Researcher: The target is large ribosomal subunit protein bL21: MYAVIQSGGKQHRVVEGETLKVELLKAETGSTITFDDVLMVVSGESVQIGAPVVAGAKVTAEVVGHGRHDKIRIIKMRRRKHYRKQQGHRQWFTELKITGISG

The starting nanobody, numbered sequentially, is: EVQVVESGGGLVQPGGSLRLSCAASGFDPGSRPGPFGWYRQAPGNQHERVAIIVESGSTVYPDSVKGRFTISRDNAKNTGYLQMNSLKSEDTAVYYCATAFFDRFNVLLVYWGQGTQVTVSS

Backbone model:
Amino acid sequence: MYAVIQSGGKQHRVVEGETLKVELLKAETGSTITFDDVLMVVSGESVQIGAPVVAGAKVTAEVVGHGRHDKIRIIKMRRRKHYRKQQGHRQWFTELKITGISG
Amino acid sequence: EVQVVESGGGLVQPGGSLRLSCAASGFDPGSRPGPFGWYRQAPGNQHERVAIIVESGSTVYPDSVKGRFTISRDNAKNTGYLQMNSLKSEDTAVYYCATAFFDRFNVLLVYWGQGTQVTVSS
């Protein structure tokens, strides 16, 4: 069973009991949040597709914490003597544990 | 680079049948198959969803095509199909496939083909 939620301009596949990182949310660590923007719910043979959201569907999650993504190391080694350092790009995230999918 | 190509459109008489194909290629190795769907657009209208199949094989159809259209997929070939039976003039549209994958971060990525014309007329 999984759902697809919209958060931070992206659509995320979520499964109860799994963790995920989403665009930073203004929520305290340890708090519970509810996503109402559920785009689809897939449960075995049952499929619900939103138009654009699945009416009455909700996803609950616990805020595990917040952080900043590690720097992404981009190395373009075209010549041995012209070694380029990593160029990083960092975005803030909220890590969630999915506690329930209803709908 | 991800490429999605539809085929199988054409001109058919009312009551006739067509089979559309959708071939996808060029996706990242870490991606997992997500939902696959067919949409259609007649001139001046928004896209209408006509069939969705999820990775478990479960399907969804709107009432306008239920019982006449059958979606299927072959994940080994990364190809999807739409069998269209008992075609009506109102089925005339450009048909687009939408191929979706979940990346390694569980983000849904959706890719569209350029469309194939289906015309149902006498």

Modeller: All structures and binding changes here are computed predictions, unconfirmed by measurement.

Researcher: What happens to affinity when V107→Q enters the binder?

Modeller: Predicted affinity falls. V107, in CDR3, only grazes target K10, Q11 and H12. The candidate has no reliable pose, and those light contacts don't explain the loss.

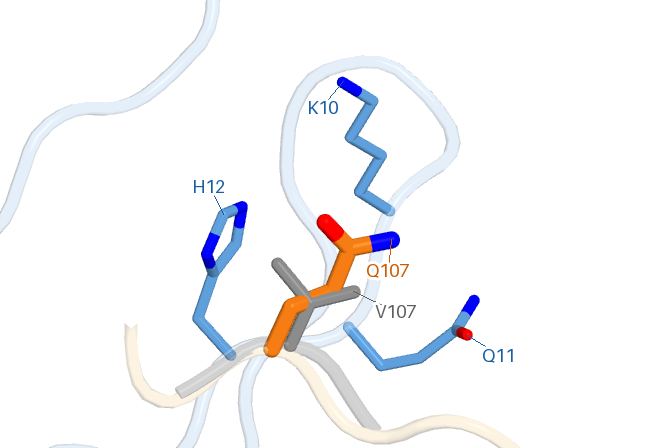
V107→Q beside target K10, Q11 and H12, with the old side chain gray, the new orange and target residues blue. Each close-up shows one of several predicted models, with close polar atoms joined by dashes; the discussion ignores those that don't recur across predictions.

Researcher: What's the binding outcome of F102→K/V107→T?

Modeller: A large predicted reduction. F102, in CDR3, rests against target Y2, V4 and R13. Lysine may lose that packing and repel R13, but the new pose is uncertain and neither substitution is isolated.

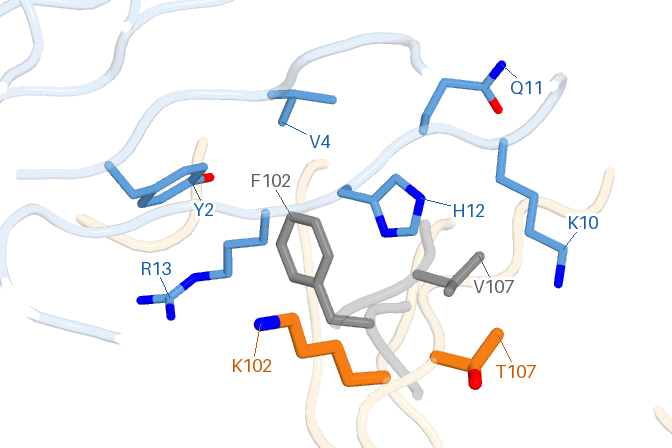
F102→K/V107→T overlaid on the baseline pose, with target Y2, V4 and K10 through R13.

Researcher: Is E55→M favourable or unfavourable?

Modeller: Strongly unfavourable, as modelled. E55, in CDR2, touches target Y2 and hydrogen-bonds to it. No dependable pose emerges, but methionine probably cannot replace that bond.

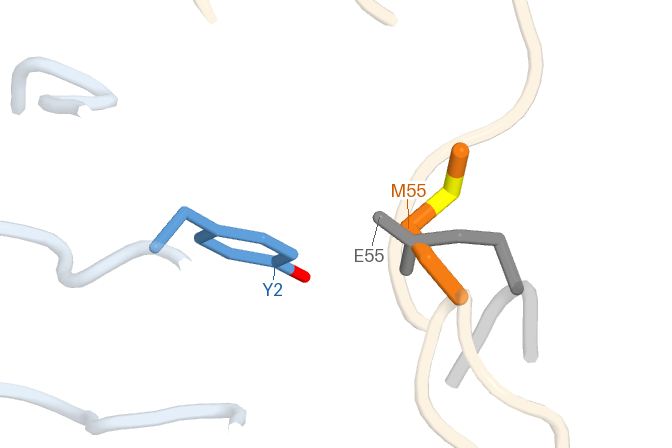
E55→M overlaid on the baseline pose beside target Y2.

Researcher: Is R32→L/V54→K stronger or weaker than the baseline?

Modeller: Much weaker in prediction, with no settled pose. Leucine removes a CDR1 positive charge near target R13, while lysine puts charge where CDR2's V54 meets target V42 and V47. Burying it could be costly, though the effects aren't separated.

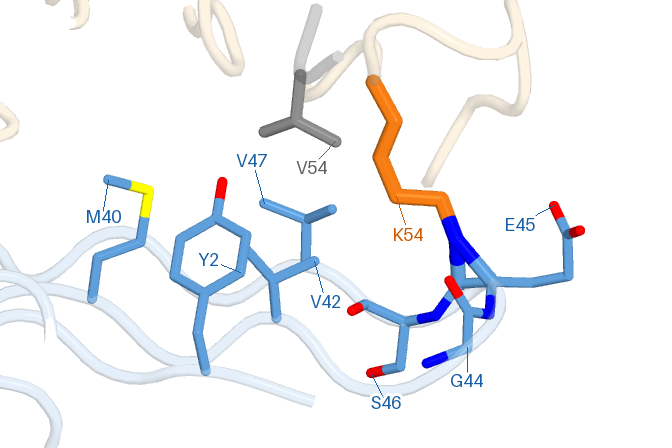
V54→K with nearby target residues including M40, V42 and V47.

Researcher: How does affinity respond to V60→Q?

Modeller: It is predicted to fall. V60, in CDR2, lies against target V47 and I49. The longer glutamine may fit that hydrophobic patch poorly, though its placement is unresolved.

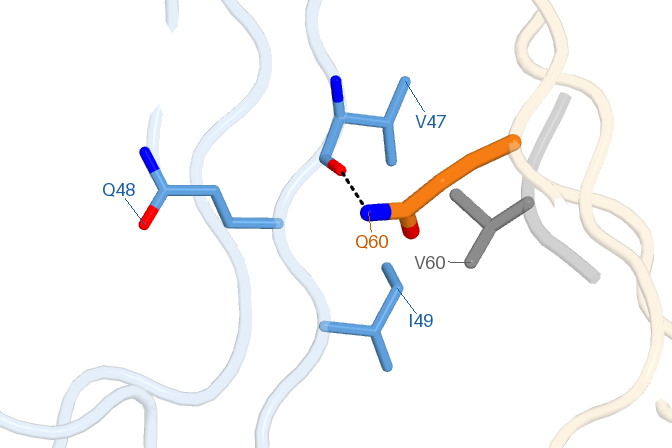
V60→Q beside target V47, Q48 and I49.

Researcher: What comes of N106→R/V107→L?

Modeller: A large reduction in computed binding. N106, in CDR3, lies against target R13, their backbones hydrogen-bonded. Arginine might repel R13, but the candidate cannot be placed reliably, and leucine could contribute.

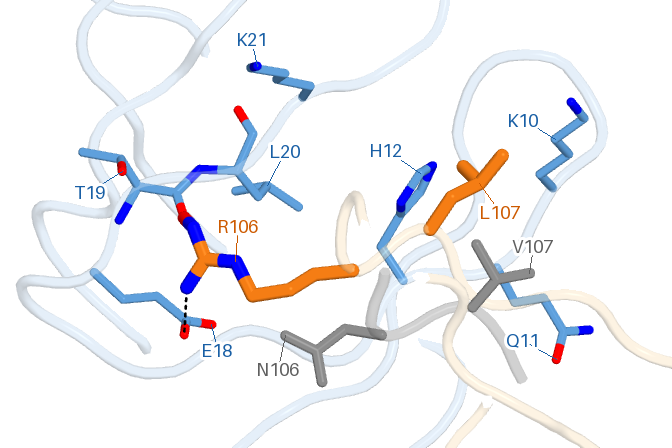
N106→R/V107→L with target K10 through H12 and E18 through K21.

Researcher: Does N106→G help or hurt binding?

Modeller: It is predicted to hurt greatly, leaving the pose uncertain. Glycine has no side chain to set against target R13, and its flexibility may loosen the backbone pairing.

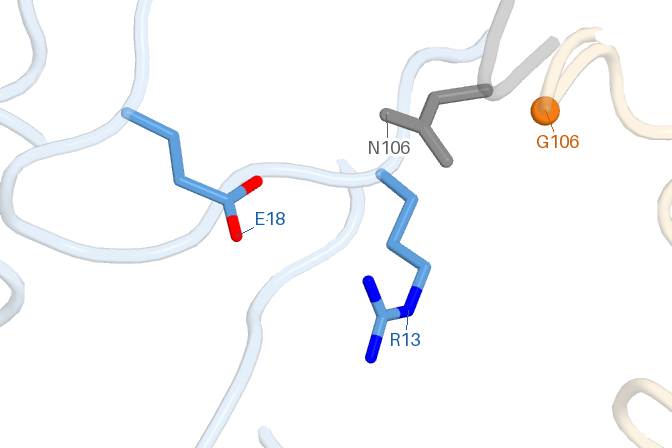
N106→G overlaid on the baseline pose, with target R13 and E18.

Researcher: Is R32→D a stronger or weaker binder?

Modeller: Stronger, by prediction. R32 holds a like charge near target R13, whereas D32 forms a salt bridge with it, and binder N106 gains a hydrogen bond to R13. Turning repulsion into attraction probably explains the gain. This becomes the baseline.

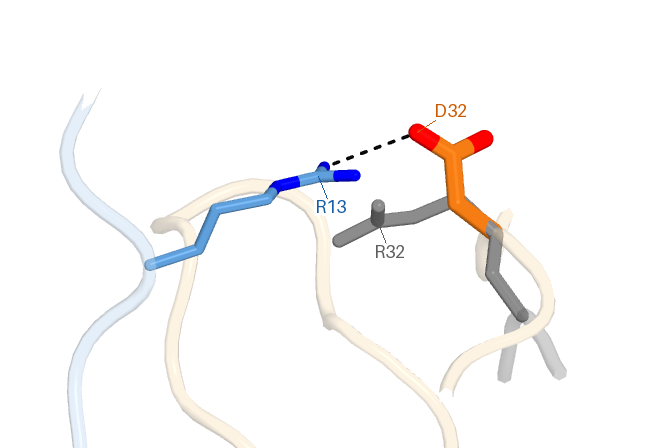
R32→D beside target R13.

Researcher: What happens to affinity with V60→N?

Modeller: Predicted affinity holds steady. In this baseline, valine contacts target V47. Asparagine hydrogen-bonds to V47's backbone and touches target I49, apparently an even trade. V60 stays.

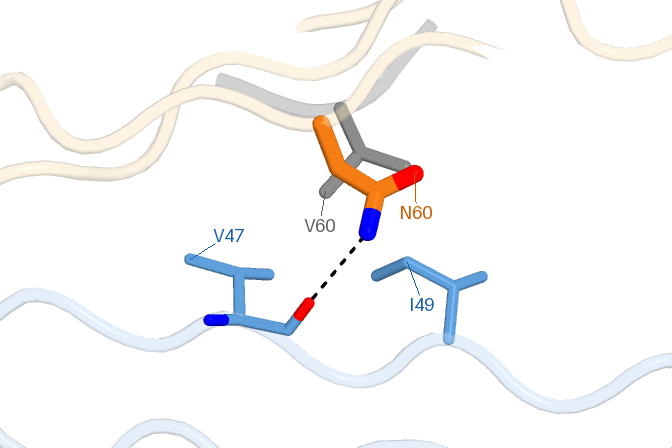
V60→N beside target V47 and I49.

Researcher: What's the outcome of P35→G/S56→R?

Modeller: A steep predicted reduction in binding. CDR1's P35 sits against target M40, while CDR2's S56 brushes target G44. Lost proline packing or added arginine bulk could matter, but no trustworthy pose distinguishes them.

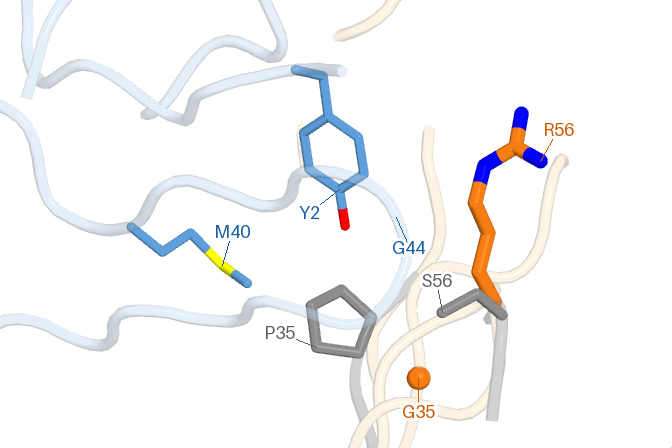
P35→G/S56→R overlaid on the baseline pose, with target Y2, M40 and G44.

Researcher: Is D32→Y/L108→D favourable or unfavourable?

Modeller: Very unfavourable in the model, with placement unresolved. Tyrosine cannot keep the salt bridge to target R13. Aspartate introduces charge where CDR3's L108 leans on target Q11 and pairs with its backbone. Either could be responsible.

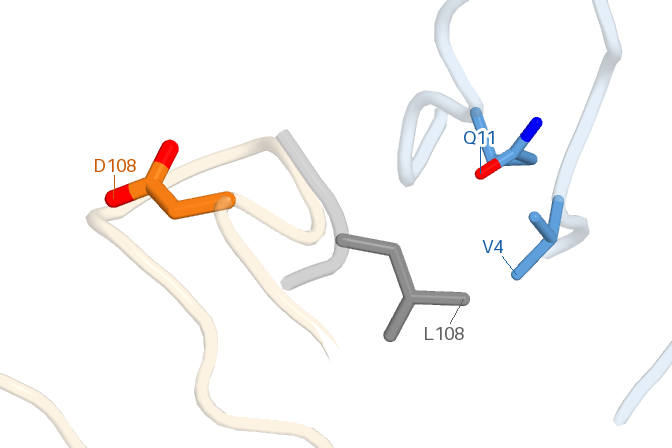
L108→D overlaid on the baseline pose, with target V4 and Q11.

Researcher: Is F102→E stronger or weaker than the baseline?

Modeller: Far weaker, as predicted. The ring contacting target Y2, V4 and R13 is gone, and no clear pose emerges. Even a charge complementary to R13 seems a poor replacement for aromatic packing.

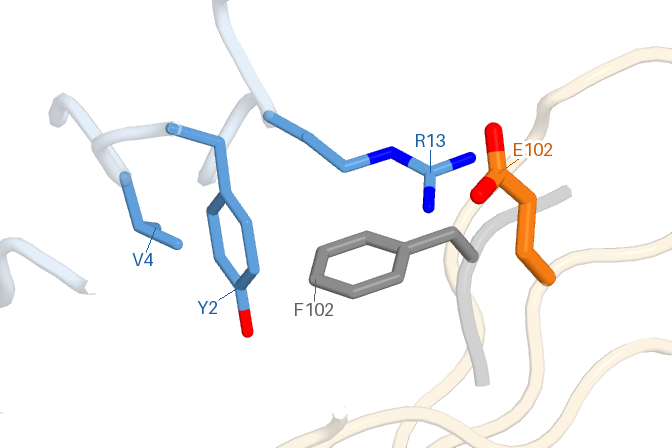
F102→E overlaid on the baseline pose, with target Y2, V4 and R13.

Researcher: What does F36→M/F105→D do to affinity?

Modeller: Predicted affinity rises. Neither position 36 in CDR1 nor 105 in CDR3 touches the target consistently, before or after, so contacts don't explain it. Both substitutions join the baseline.

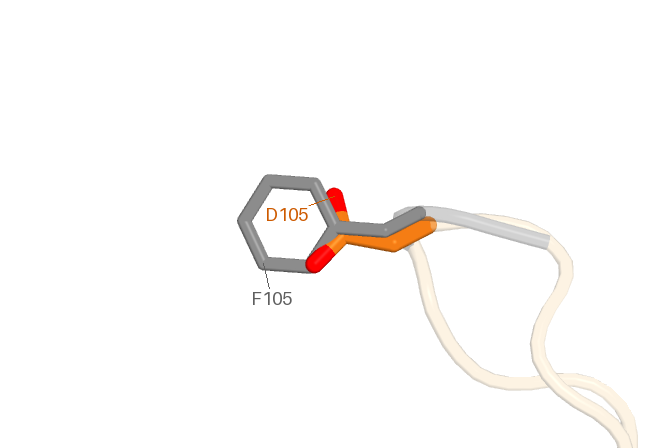
F105→D, with no target residue near enough to draw.

Researcher: What's the binding outcome of D32→N/N106→S?

Modeller: A large computed reduction. N32 loses the salt bridge to target R13. S106 keeps the backbone pairing with R13 but loses the packing and additional hydrogen bond. Binder I52 gains contact with target I49, apparently too little to compensate.

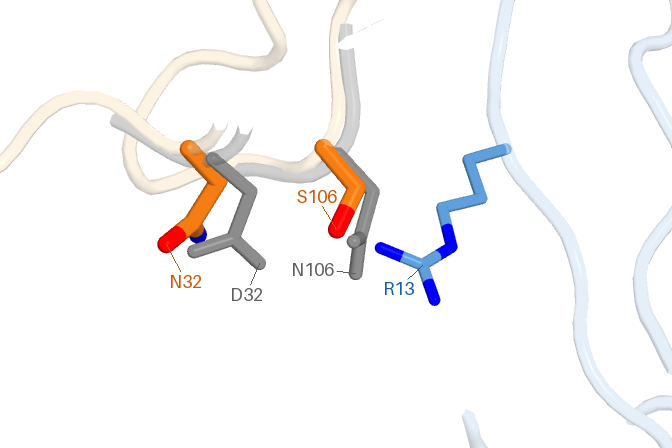
D32→N/N106→S beside target R13.

Researcher: Does P35→E/V107→P favour or disfavour binding?

Modeller: It is predicted to disfavour it heavily. In this baseline, P35 contacts target M40 and V107 rests on target K10. Glutamate may suit methionine poorly, and proline could distort the neighbouring backbone pairing, though no firm pose supports either explanation.

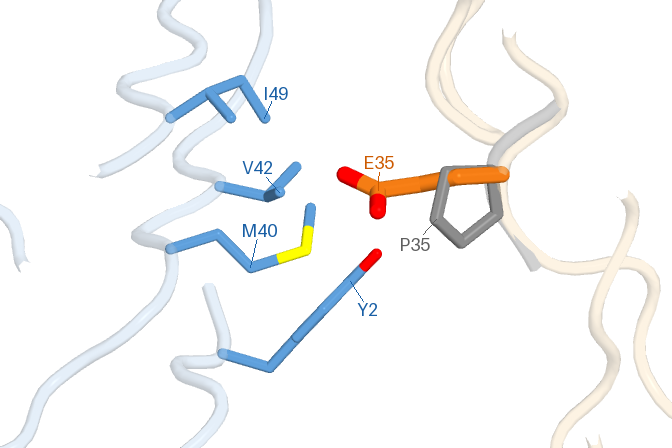
P35→E overlaid on the baseline pose, with target Y2, M40, V42 and I49.

Researcher: Is S31→F/S58→A stronger or weaker?

Modeller: Stronger, as modelled. Position 31 in CDR1 makes no lasting target contact either way. In CDR2, S58 hydrogen-bonds to the backbone of target E45, whereas A58 packs against that residue. The exchange may help, but neither substitution is isolated. Both carry forward.

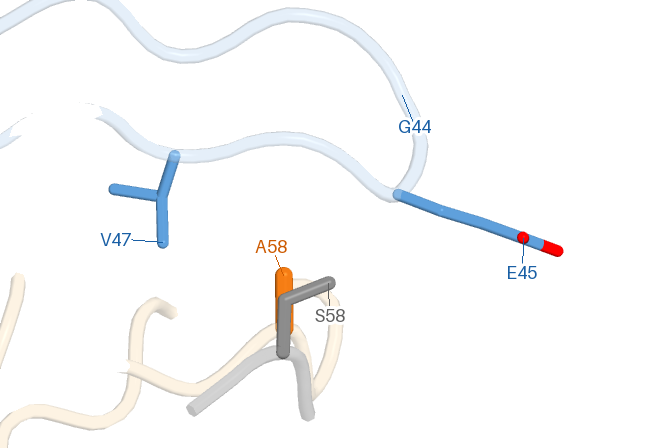
S58→A beside target G44, E45 and V47.

Researcher: What happens to affinity with L108→S?

Modeller: Predicted affinity falls sharply. Serine keeps leucine's packing and backbone bond with target Q11, adding contact with target V4 and a hydrogen bond to target R13's backbone. Those contacts don't explain the loss; leucine's hydrophobic bulk may matter.

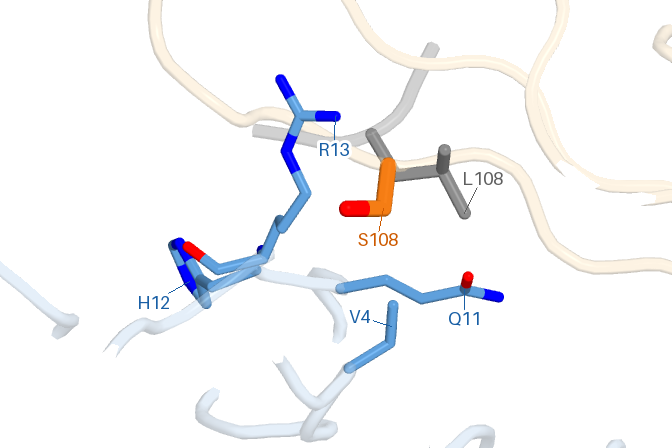
L108→S beside target V4, Q11, H12 and R13.

Researcher: What comes of P35→E/A58→T?

Modeller: A large drop in predicted binding, without a credible pose. Glutamate again replaces the proline against target M40, while threonine adds bulk where alanine meets target E45. Their separate effects are unknown.

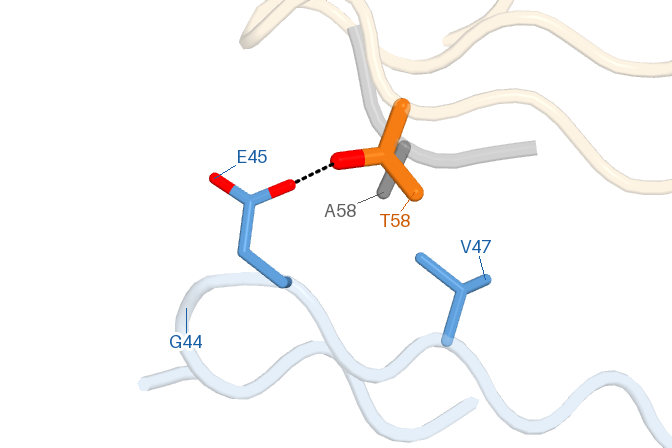
A58→T beside target G44, E45 and V47.

Researcher: Which candidate is best overall?

Modeller: The one carrying S31→F/R32→D/F36→M/S58→A/F105→D. It is predicted to bind far better than the start, with a confidently modelled interface: EVQVVESGGGLVQPGGSLRLSCAASGFDPGFDPGPMGWYRQAPGNQHERVAIIVESGATVYPDSVKGRFTISRDNAKNTGYLQMNSLKSEDTAVYYCATAFFDRDNVLLVYWGQGTQVTVSS

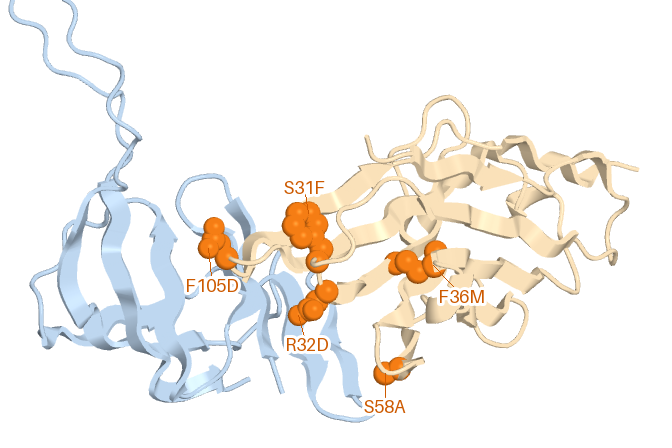
The final complex, with the target pale blue, the binder pale orange and side chains differing from the start as orange spheres.

Researcher: What does this target want from a binder?

Modeller: The predictions favour an acidic residue at binder position 32 and asparagine at 106, both engaging target R13. Binder N106 and L108 pair with the target strand's backbone at R13 and Q11, with valine preferred between them and leucine's bulk apparently useful at 108. They also favour an aromatic ring at 102 against target Y2, V4 and R13, and a hydrogen-bonding glutamate at 55 for Y2.

Binder P35, V54, V60 and framework R49 cover the target's hydrophobic M40, V42, V47 and I49, while the small S56 and A58 meet target loop residues G44 and E45. Binder position 60 tolerates asparagine, although glutamine fares worse on an earlier baseline. S31→F/S58→A and F36→M/F105→D are supported only as pairs.

The predictions argue against positive charge near target R13, glutamate at binder position 102, glycine at 106 and serine at 108. Charge at binder positions 35 and 54 also looks risky, though that evidence comes only from combined substitutions.